Fitting a minibinder to a Clostridium NusG-like protein

A methionine sits on a strand of the target, a NusG-like N-terminal domain-containing protein from Clostridium, with the side chains of an 85-residue minibinder gathered around it. Every structure and outcome here is computed, not measured, so real binding may differ.

Target: MWYVVQTPVGREAEAAEKLNHFYRDKAEKPCFVLSKERTWRMGGVYYVDTEVMFPGYVFVDTADEPVLEDGVKCLAGLVQFLNAGSEAHPYGTAVPLKKEEEKFLKELLREDSSHTVRRFLVRANDAGEIEWAEGVLGEMLPKIIRKRLRKRIVTIQAELLNEARQVELAIRMEDDPEAVFQKKGTLNPKNLSGDFQENDFSRVSVSGKNPSKKITRLHGAENDGTKLAAE

Starting binder: MEYNEVTLKDVVELVFLLKEYLKDPKYKDKVKEFIKEKNFSLDDLRWGFMYFVNEYSDDDDDDEYEYFEKLWSLLQEVLKELREE

Backbone model:
Amino acid sequence: MWYVVQTPVGREAEAAEKLNHFYRDKAEKPCFVLSKERTWRMGGVYYVDTEVMFPGYVFVDTADEPVLEDGVKCLAGLVQFLNAGSEAHPYGTAVPLKKEEEKFLKELLREDSSHTVRRFLVRANDAGEIEWAEGVLGEMLPKIIRKRLRKRIVTIQAELLNEARQVELAIRMEDDPEAVFQKKGTLNPKNLSGDFQENDFSRVSVSGKNPSKKITRLHGAENDGTKLAAE
Amino acid sequence: MEYNEVTLKDVVELVFLLKEYLKDPKYKDKVKEFIKEKNFSLDDLRWGFMYFVNEYSDDDDDDEYEYFEKLWSLLQEVLKELREE
């Protein structure tokens, strides 16, 4: 059964390690962080990095719920269950993921030993329509809500962790050159979540036919990616 | 020796300097000075630039994409020279 606990964003690996210590004589590292590959493209080259798939969440594959509940209680302040905060259960209680959610995440992972969702192979036609995709992505082609094919990214919508979530998945095509893999990103996503100011755009505006589209994406309420940090 | 972390603000400044370098070759030295003064890992800076372009560019704007590819080429030239120094 899979369970989930919350942590502060950026402390997922620490939390997983500390929780695994409560299992040290009972199971081999049942607590893990879900990661995913992210594709970047520049200069005709595809670069692949790995990032946390659900920031602030640690997953636990266990049949030993009392050990998990003891661990969460002892690590109060670092981890908590999603239902924490009641007077009867200040740390919350162990409630497993819905069976359909656990199944879907396992299908994305394809038994990856590092708990990392890898790039999916796809075939697209000249009109940019994905005609086929490997694995579970092929079964959900109509559920792709956004395609950034030049960047080798698709977005699906799924019910996960009690919310409708947009999940970006990395893809590759058969004719892609060999990708360059990096162990971690160079730009910290938490530094990207700040508010930005209009004056910053004048410094990065690019000579071109449609500068207003870029300004809209960086300024608007439509937060497709990240906001520029204000200074 | 520790390198400073590359932030979004640093990438924005880099892009601005590369835009000036594209217009005027004398700005190459200003790009080099910026990178040296900030004490960045050159690999971290490359990834920061790529992340910025891929997250903030419009996939439908081919002129914008081609412009960033030109800036990327200038950045690779600068980074190669800095590694050889």

That methionine is target Met42, which joins Trp40 and Tyr47 in meeting the binder's third helix. Each step below makes substitutions in the parent, the best design so far, and only improvements are carried forward.

Q: Binder Lys9, in the first helix, has no lasting target contact. What does p.Lys9Arg do?

A: The predicted effect is neutral. Arginine forms a salt bridge with target Asp200, perhaps gaining little over being surrounded by water.

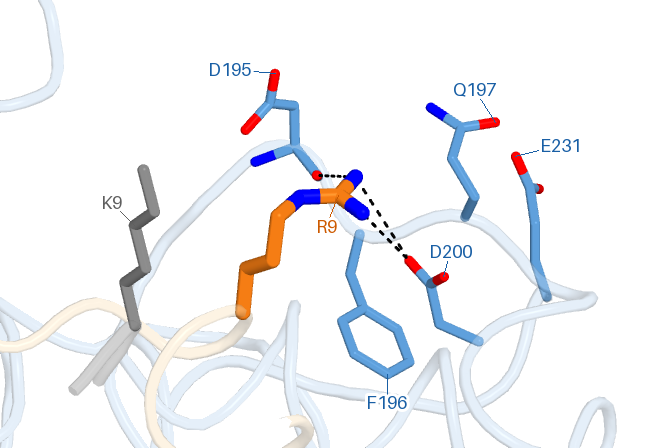
The p.Lys9Arg site with target Phe196 and Asp200, showing the old side chain in gray, the new in orange and the target in blue. The close-ups each come from a single predicted structure, whose polar contacts are dashed; some don't hold up in repeat predictions, and the text doesn't count them.

Q: In the third helix, binder Asn54 touches target Trp40 and hydrogen-bonds to Arg41, Arg148 and Lys151. How does p.Asn54Tyr fare?

A: The prediction is essentially unchanged. Tyrosine rests against target Trp40 and Lys151 without those hydrogen bonds, so packing may compensate for them.

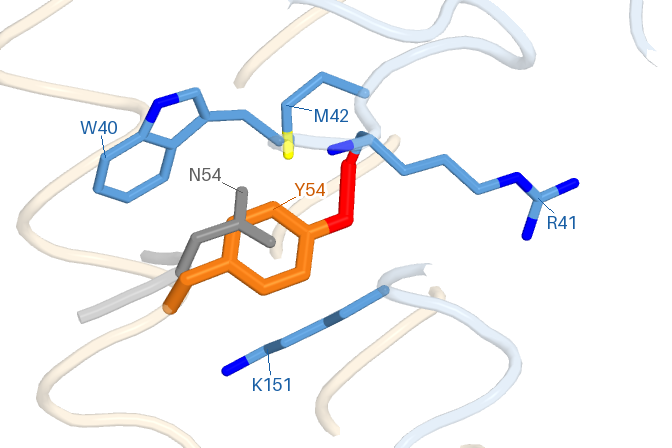
Substitution p.Asn54Tyr with target Trp40, Arg41 and Lys151.

Q: What about p.Glu64Thr, at a fourth-helix position with no regular target partner?

A: Its predicted effect is neutral. Threonine reaches target Val206, but other binder residues lose contacts with target Arg148 and Lys151, possibly cancelling the gain.

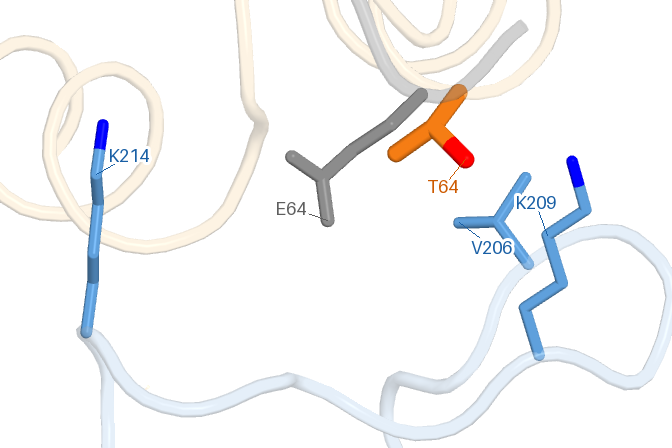
Target Val206, Lys209 and Lys214 around p.Glu64Thr.

Q: Binder loop residue Glu5 hydrogen-bonds to target Asn191. What follows from p.Glu5Asn?

A: No real change is predicted. The shorter side chain only grazes Asn191, suggesting that this bond contributes little.

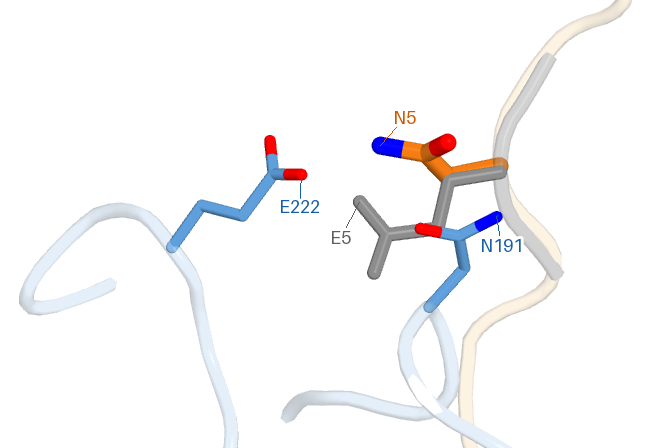
Substitution p.Glu5Asn with target Asn191 and Glu222, the old binder overlaid on the new pose.

Q: In the third helix, binder Phe52 meets target Val204, while binder Tyr56 meets target Leu218 and Leu228. What happens with p.Phe52His/p.Tyr56Leu?

A: The predicted effect is negative. The variant's placement is too uncertain to read contacts from. A more polar ring and a smaller side chain may suit this hydrophobic surface less well, but neither can be singled out.

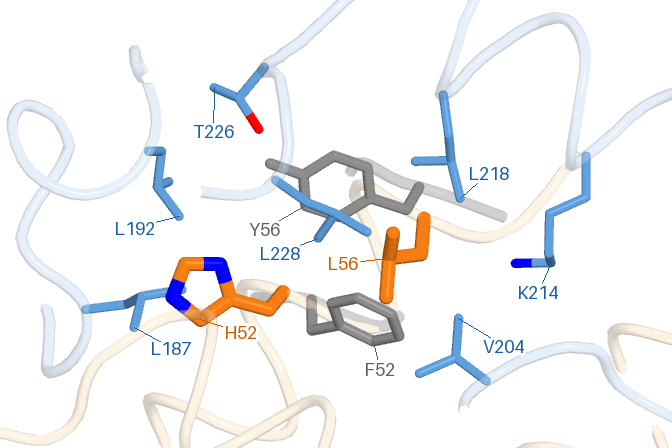
Variant p.Phe52His/p.Tyr56Leu overlaid on the parent's pose, with target Val204, Leu218 and Leu228.

Q: Binder Glu13 in the first helix pairs with target Arg203, binder Asp43 in the third has no steady partner, and binder loop residue Asp58 touches target Lys213. What does p.Glu13Ser/p.Asp43Ala/p.Asp58Glu do?

A: Together they are neutral in the prediction. Serine and alanine make no lasting contact, and glutamate only brushes target Lys151 and Lys213. The Arg203 salt bridge appears dispensable.

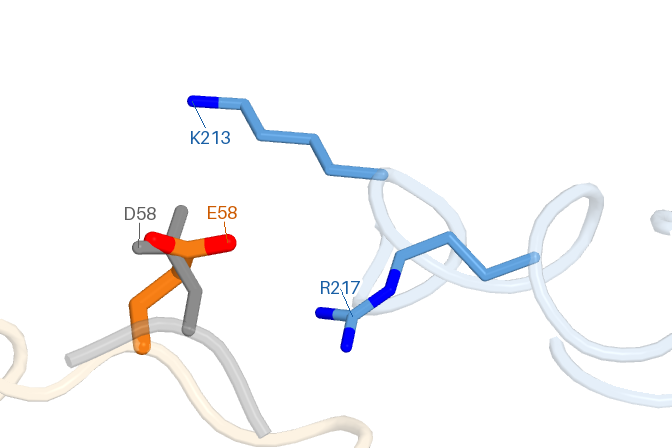
The p.Asp58Glu site with target Lys213 and Arg217.

Q: From the fourth helix, binder Glu69 lies against target Met42 and hydrogen-bonds to the Gly43 backbone. What comes of p.Glu69Gln?

A: This step has a neutral predicted effect. Glutamine loses the packing but retains the hydrogen bond, which apparently needs no charge.

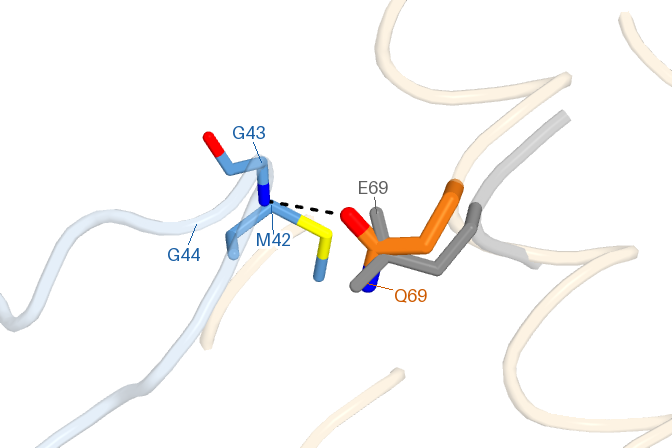
Target Met42, Gly43 and Gly44 beside p.Glu69Gln.

Q: Binder Phe16, in the first helix, leans on target Arg203, and binder Asp58 on target Lys213. How does p.Phe16Leu/p.Asp58Glu fare?

A: The predicted effect is positive, and this becomes the parent. Leucine touches target Arg203 and Val204, while glutamate forms a salt bridge with target Lys214. Better hydrophobic fit and longer reach could both help. Glu58 appeared earlier without benefit, but in different company, so neither substitution is isolated.

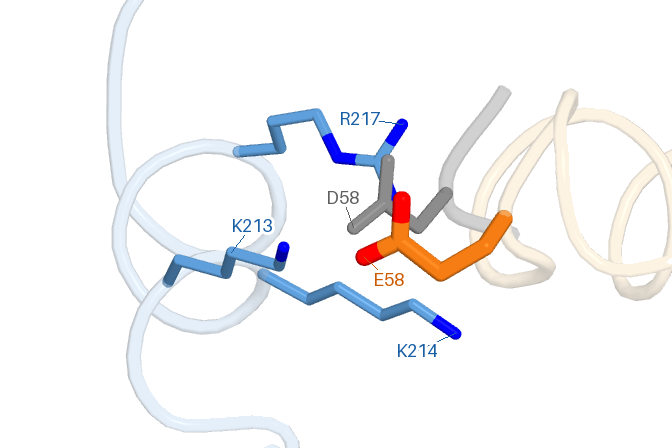
Substitution p.Asp58Glu with target Lys213, Lys214 and Arg217.

Q: Binder Met50, in the third helix, contacts target Trp40, Met42 and Tyr47. In the fourth, binder Tyr65 and Trp72 touch target Arg150 and Met42, respectively. What about p.Met50Ile/p.Tyr65Trp/p.Trp72Phe?

A: All three are carried forward, with a positive predicted effect. Isoleucine keeps target Met42 and Tyr47, tryptophan spans Arg41, Arg150 and Lys151, and phenylalanine covers Met42 and Gly43. A broad ring may suit those basic side chains, and compact residues may fit better around Met42, but credit belongs to the set.

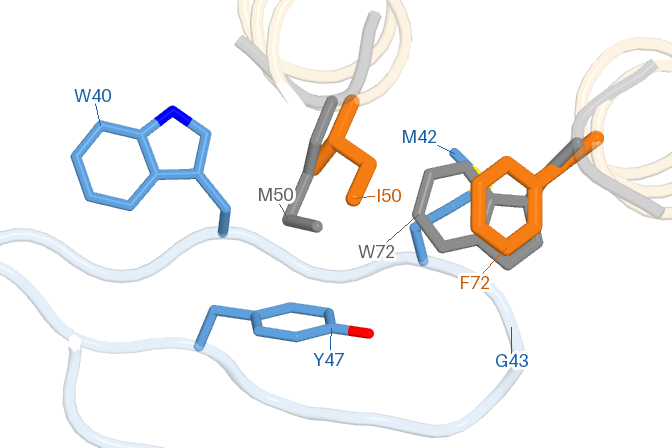
Substitutions p.Met50Ile/p.Trp72Phe with target Trp40, Met42, Gly43 and Tyr47.

Q: Binder Tyr51, in the third helix, sits against target Trp40, Pro189 and Leu192. What does p.Tyr51Ile bring?

A: A positive predicted effect makes this the parent. Isoleucine nestles among target Trp40, Leu187 and Leu192, a greasy patch that plausibly prefers a branched hydrocarbon to a bulky ring with a hydroxyl. Binder Glu58 also gains a salt bridge with target Arg217.

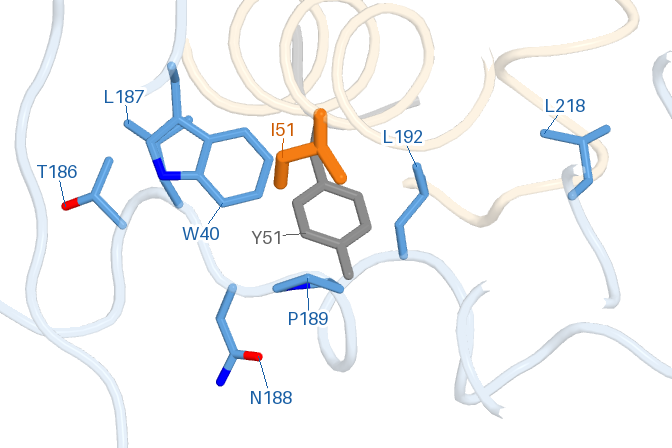
Target Trp40, Leu187, Pro189 and Leu192 around p.Tyr51Ile.

Q: Binder Leu8, in the first helix, touches target Leu192, Phe196 and Leu218. Binder Leu16 currently lacks a steady partner, and Glu64 pairs with target Lys214. What follows from p.Leu8Arg/p.Leu16Met/p.Glu64Met?

A: On balance, the predicted effect is neutral. Arginine lies along the target loop, hydrogen-bonding to the Leu192 and Gly194 backbones, while the methionines touch little. Lost salt bridges to target Lys214 and Arg217 may offset the gain.

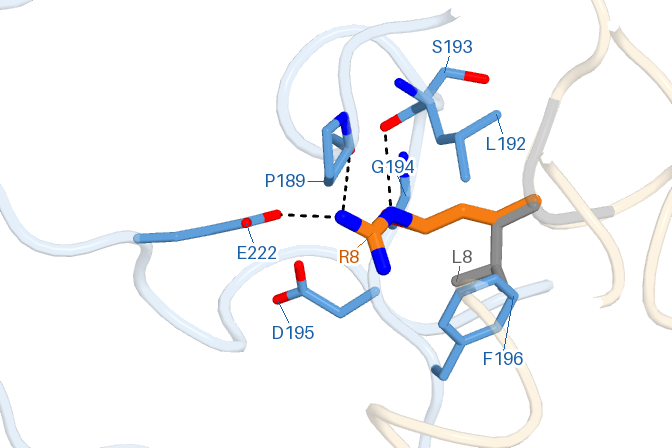
Substitution p.Leu8Arg with target Leu192, Gly194 and Phe196, the old binder overlaid on the new pose.

Q: Binder Phe52 now rests on target Leu218. What happens with p.Phe52Ile?

A: The prediction stays about level. Isoleucine meets target Phe201 instead, suggesting that a hydrophobic residue can serve here without being aromatic.

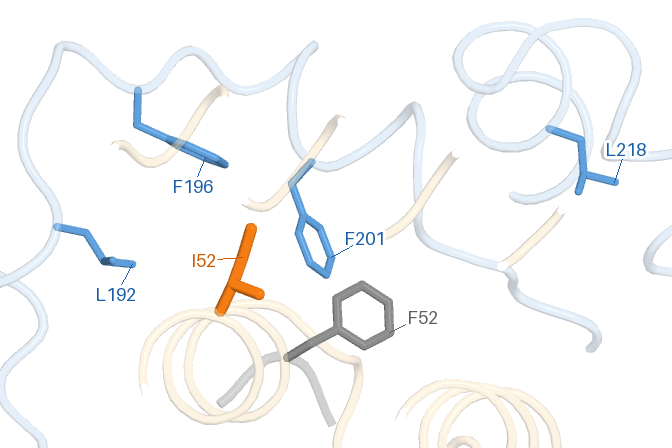
The p.Phe52Ile site with target Phe196, Phe201 and Leu218.

Q: Binder Val11, in the first helix, touches target Leu192, while binder Tyr56 and Glu64 engage target Leu218 and Lys214, respectively. How does p.Val11Phe/p.Tyr56Ile/p.Glu64Tyr fare?

A: Here the predicted effect is negative. Phenylalanine keeps target Leu192, isoleucine moves to Phe201 and Ile215, and tyrosine meets Val206 and Lys209. The Lys214 and Arg217 salt bridges disappear, but they also did in a neutral step, so altered packing may matter more.

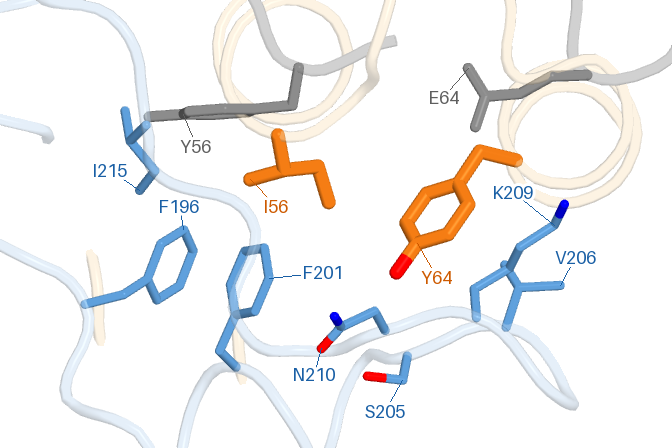
Substitutions p.Tyr56Ile/p.Glu64Tyr with target Phe201, Val206, Lys209 and Ile215.

Q: In the binder's loops, Val6 grazes target Asn191 and Leu192, and binder Glu58 pairs with target Arg217. What does p.Val6Pro/p.Glu58Asp do?

A: The pair has a neutral predicted effect. Proline remains peripheral. Aspartate forms salt bridges with target Lys213 and Arg217, and its backbone bonds to Arg150, so either acid seems workable.

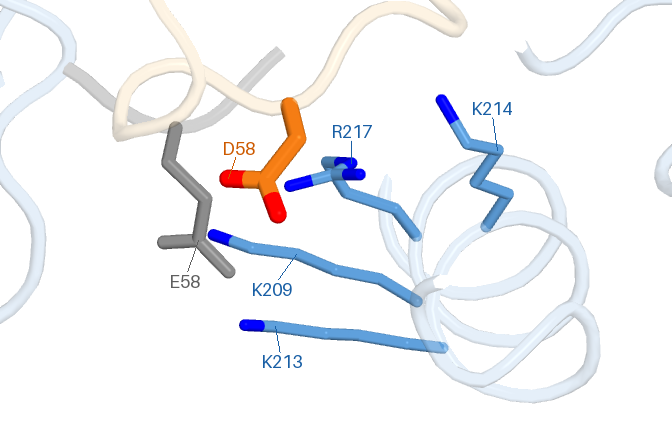
Target Lys213, Lys214 and Arg217 around p.Glu58Asp.

Q: Binder Phe49, in the third helix, lies against target Met42. What comes of p.Phe49Ser?

A: Its predicted effect is negative. Serine makes no lasting contact, and binder Phe72 loses touch with target Gly43. A small polar residue probably leaves the methionine less well covered.

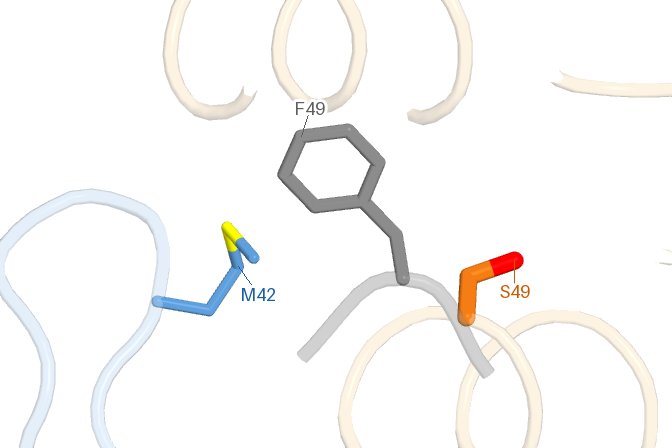
Substitution p.Phe49Ser beside target Met42.

Q: Binder Val12, in the first helix, brushes target Val204, and binder Tyr56 touches target Leu218. Binder loop residue Asp59 contacts target Arg148 and Arg150 and forms a salt bridge with Lys151. What about p.Val12Tyr/p.Tyr56Ile/p.Asp59Arg?

A: The predicted effect is strongly negative. Tyrosine reaches target Phe196, Asp200, Arg203 and Val204, and isoleucine meets Phe201, but arginine leaves the basic patch and merely skims Lys209 to Pro211. Charge repulsion is a likely contributor, though the other substitutions may share the blame.

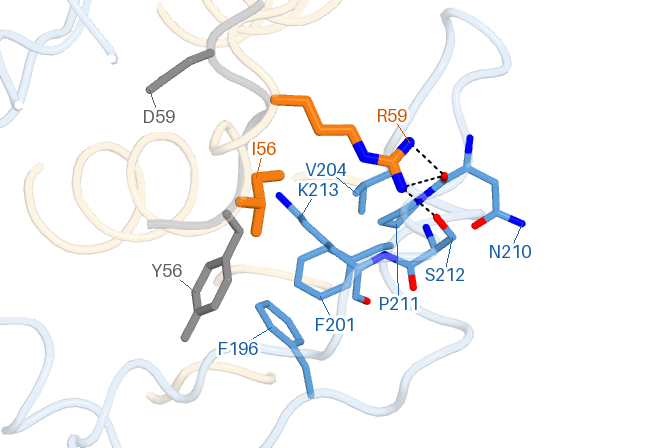
Substitutions p.Tyr56Ile/p.Asp59Arg with target Phe201, Asn210 and Pro211, the old binder overlaid on the new pose.

Q: Binder Phe72 covers target Met42 and Gly43. What follows from p.Phe72Met?

A: A negative effect is predicted. Methionine retains Met42 but not Gly43, perhaps because a flat ring lies against glycine's exposed backbone better than a flexible chain does.

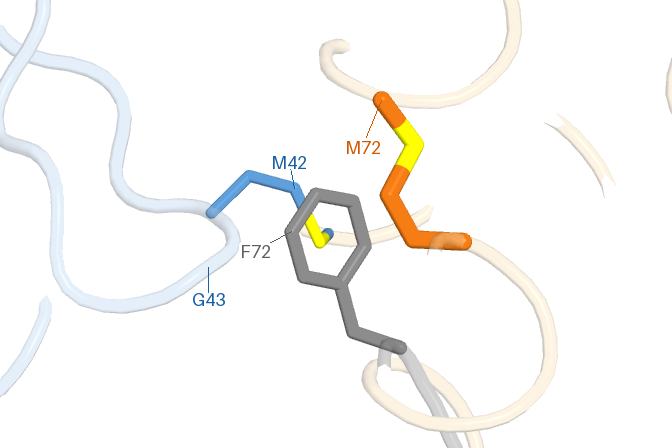
The p.Phe72Met site with target Met42 and Gly43.

Q: Binder Arg46, in the third helix, now only grazes target Tyr47. What does p.Arg46Lys do?

A: The predicted effect is positive, and the substitution is kept. Lysine has no steady target partner, so its own contacts do not explain the gain. Binder Ile50, Ile51 and Glu64 pick up target Leu187, Asn188 and Val206, respectively, which may reflect a subtle resettling.

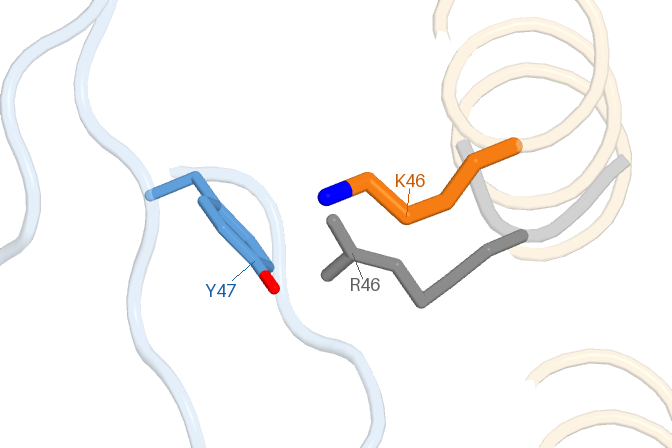
Substitution p.Arg46Lys beside target Tyr47.

This last parent is the best design overall, with a strongly positive predicted effect relative to the start. It carries p.Phe16Leu/p.Arg46Lys/p.Met50Ile/p.Tyr51Ile/p.Asp58Glu/p.Tyr65Trp/p.Trp72Phe, and its interface is modelled with confidence.

Final binder: MEYNEVTLKDVVELVLLLKEYLKDPKYKDKVKEFIKEKNFSLDDLKWGFIIFVNEYSEDDDDDEWEYFEKLFSLLQEVLKELREE

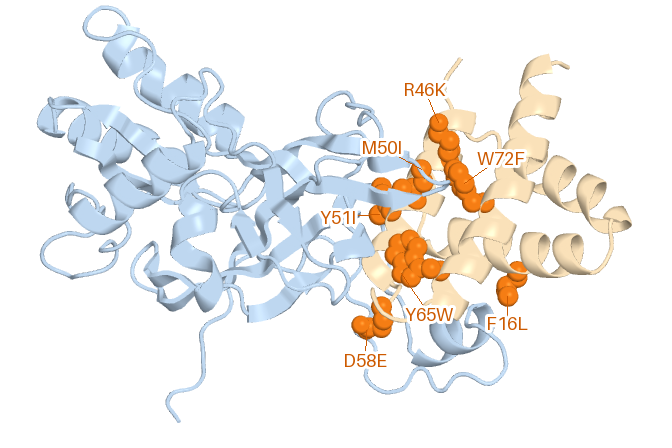
The whole final complex, with the target pale blue, the binder pale orange and side chains that differ from the start as orange spheres.

The predictions favor a hydrophobic collar around target Met42, built from binder Phe49, Ile50, Val53 and Phe72, with phenylalanine preferred over serine at 49 and methionine at 72. Alongside it, they favor branched isoleucine at binder position 51 against target Trp40, Leu187 and Leu192. Binder Leu8, Leu16, Phe52 and Tyr56 cover a further nonpolar surface made of target Phe196, Phe201, Val204 and Leu218.

Around the target's basic stretch from Arg148 to Lys151, the favored design places the acids Asp59 and Asp62 and the broad ring of Trp65. Either acid is accepted at binder position 58, and lysine is preferred to arginine at 46 for reasons that remain unclear.

The predictions argue against thinning the cover on target Met42. They also suggest caution in reversing the charge of binder Asp59 or replacing Tyr56, though both were changed only alongside other residues. Adding a peripheral salt bridge, as at binder position 9, need not improve predicted binding.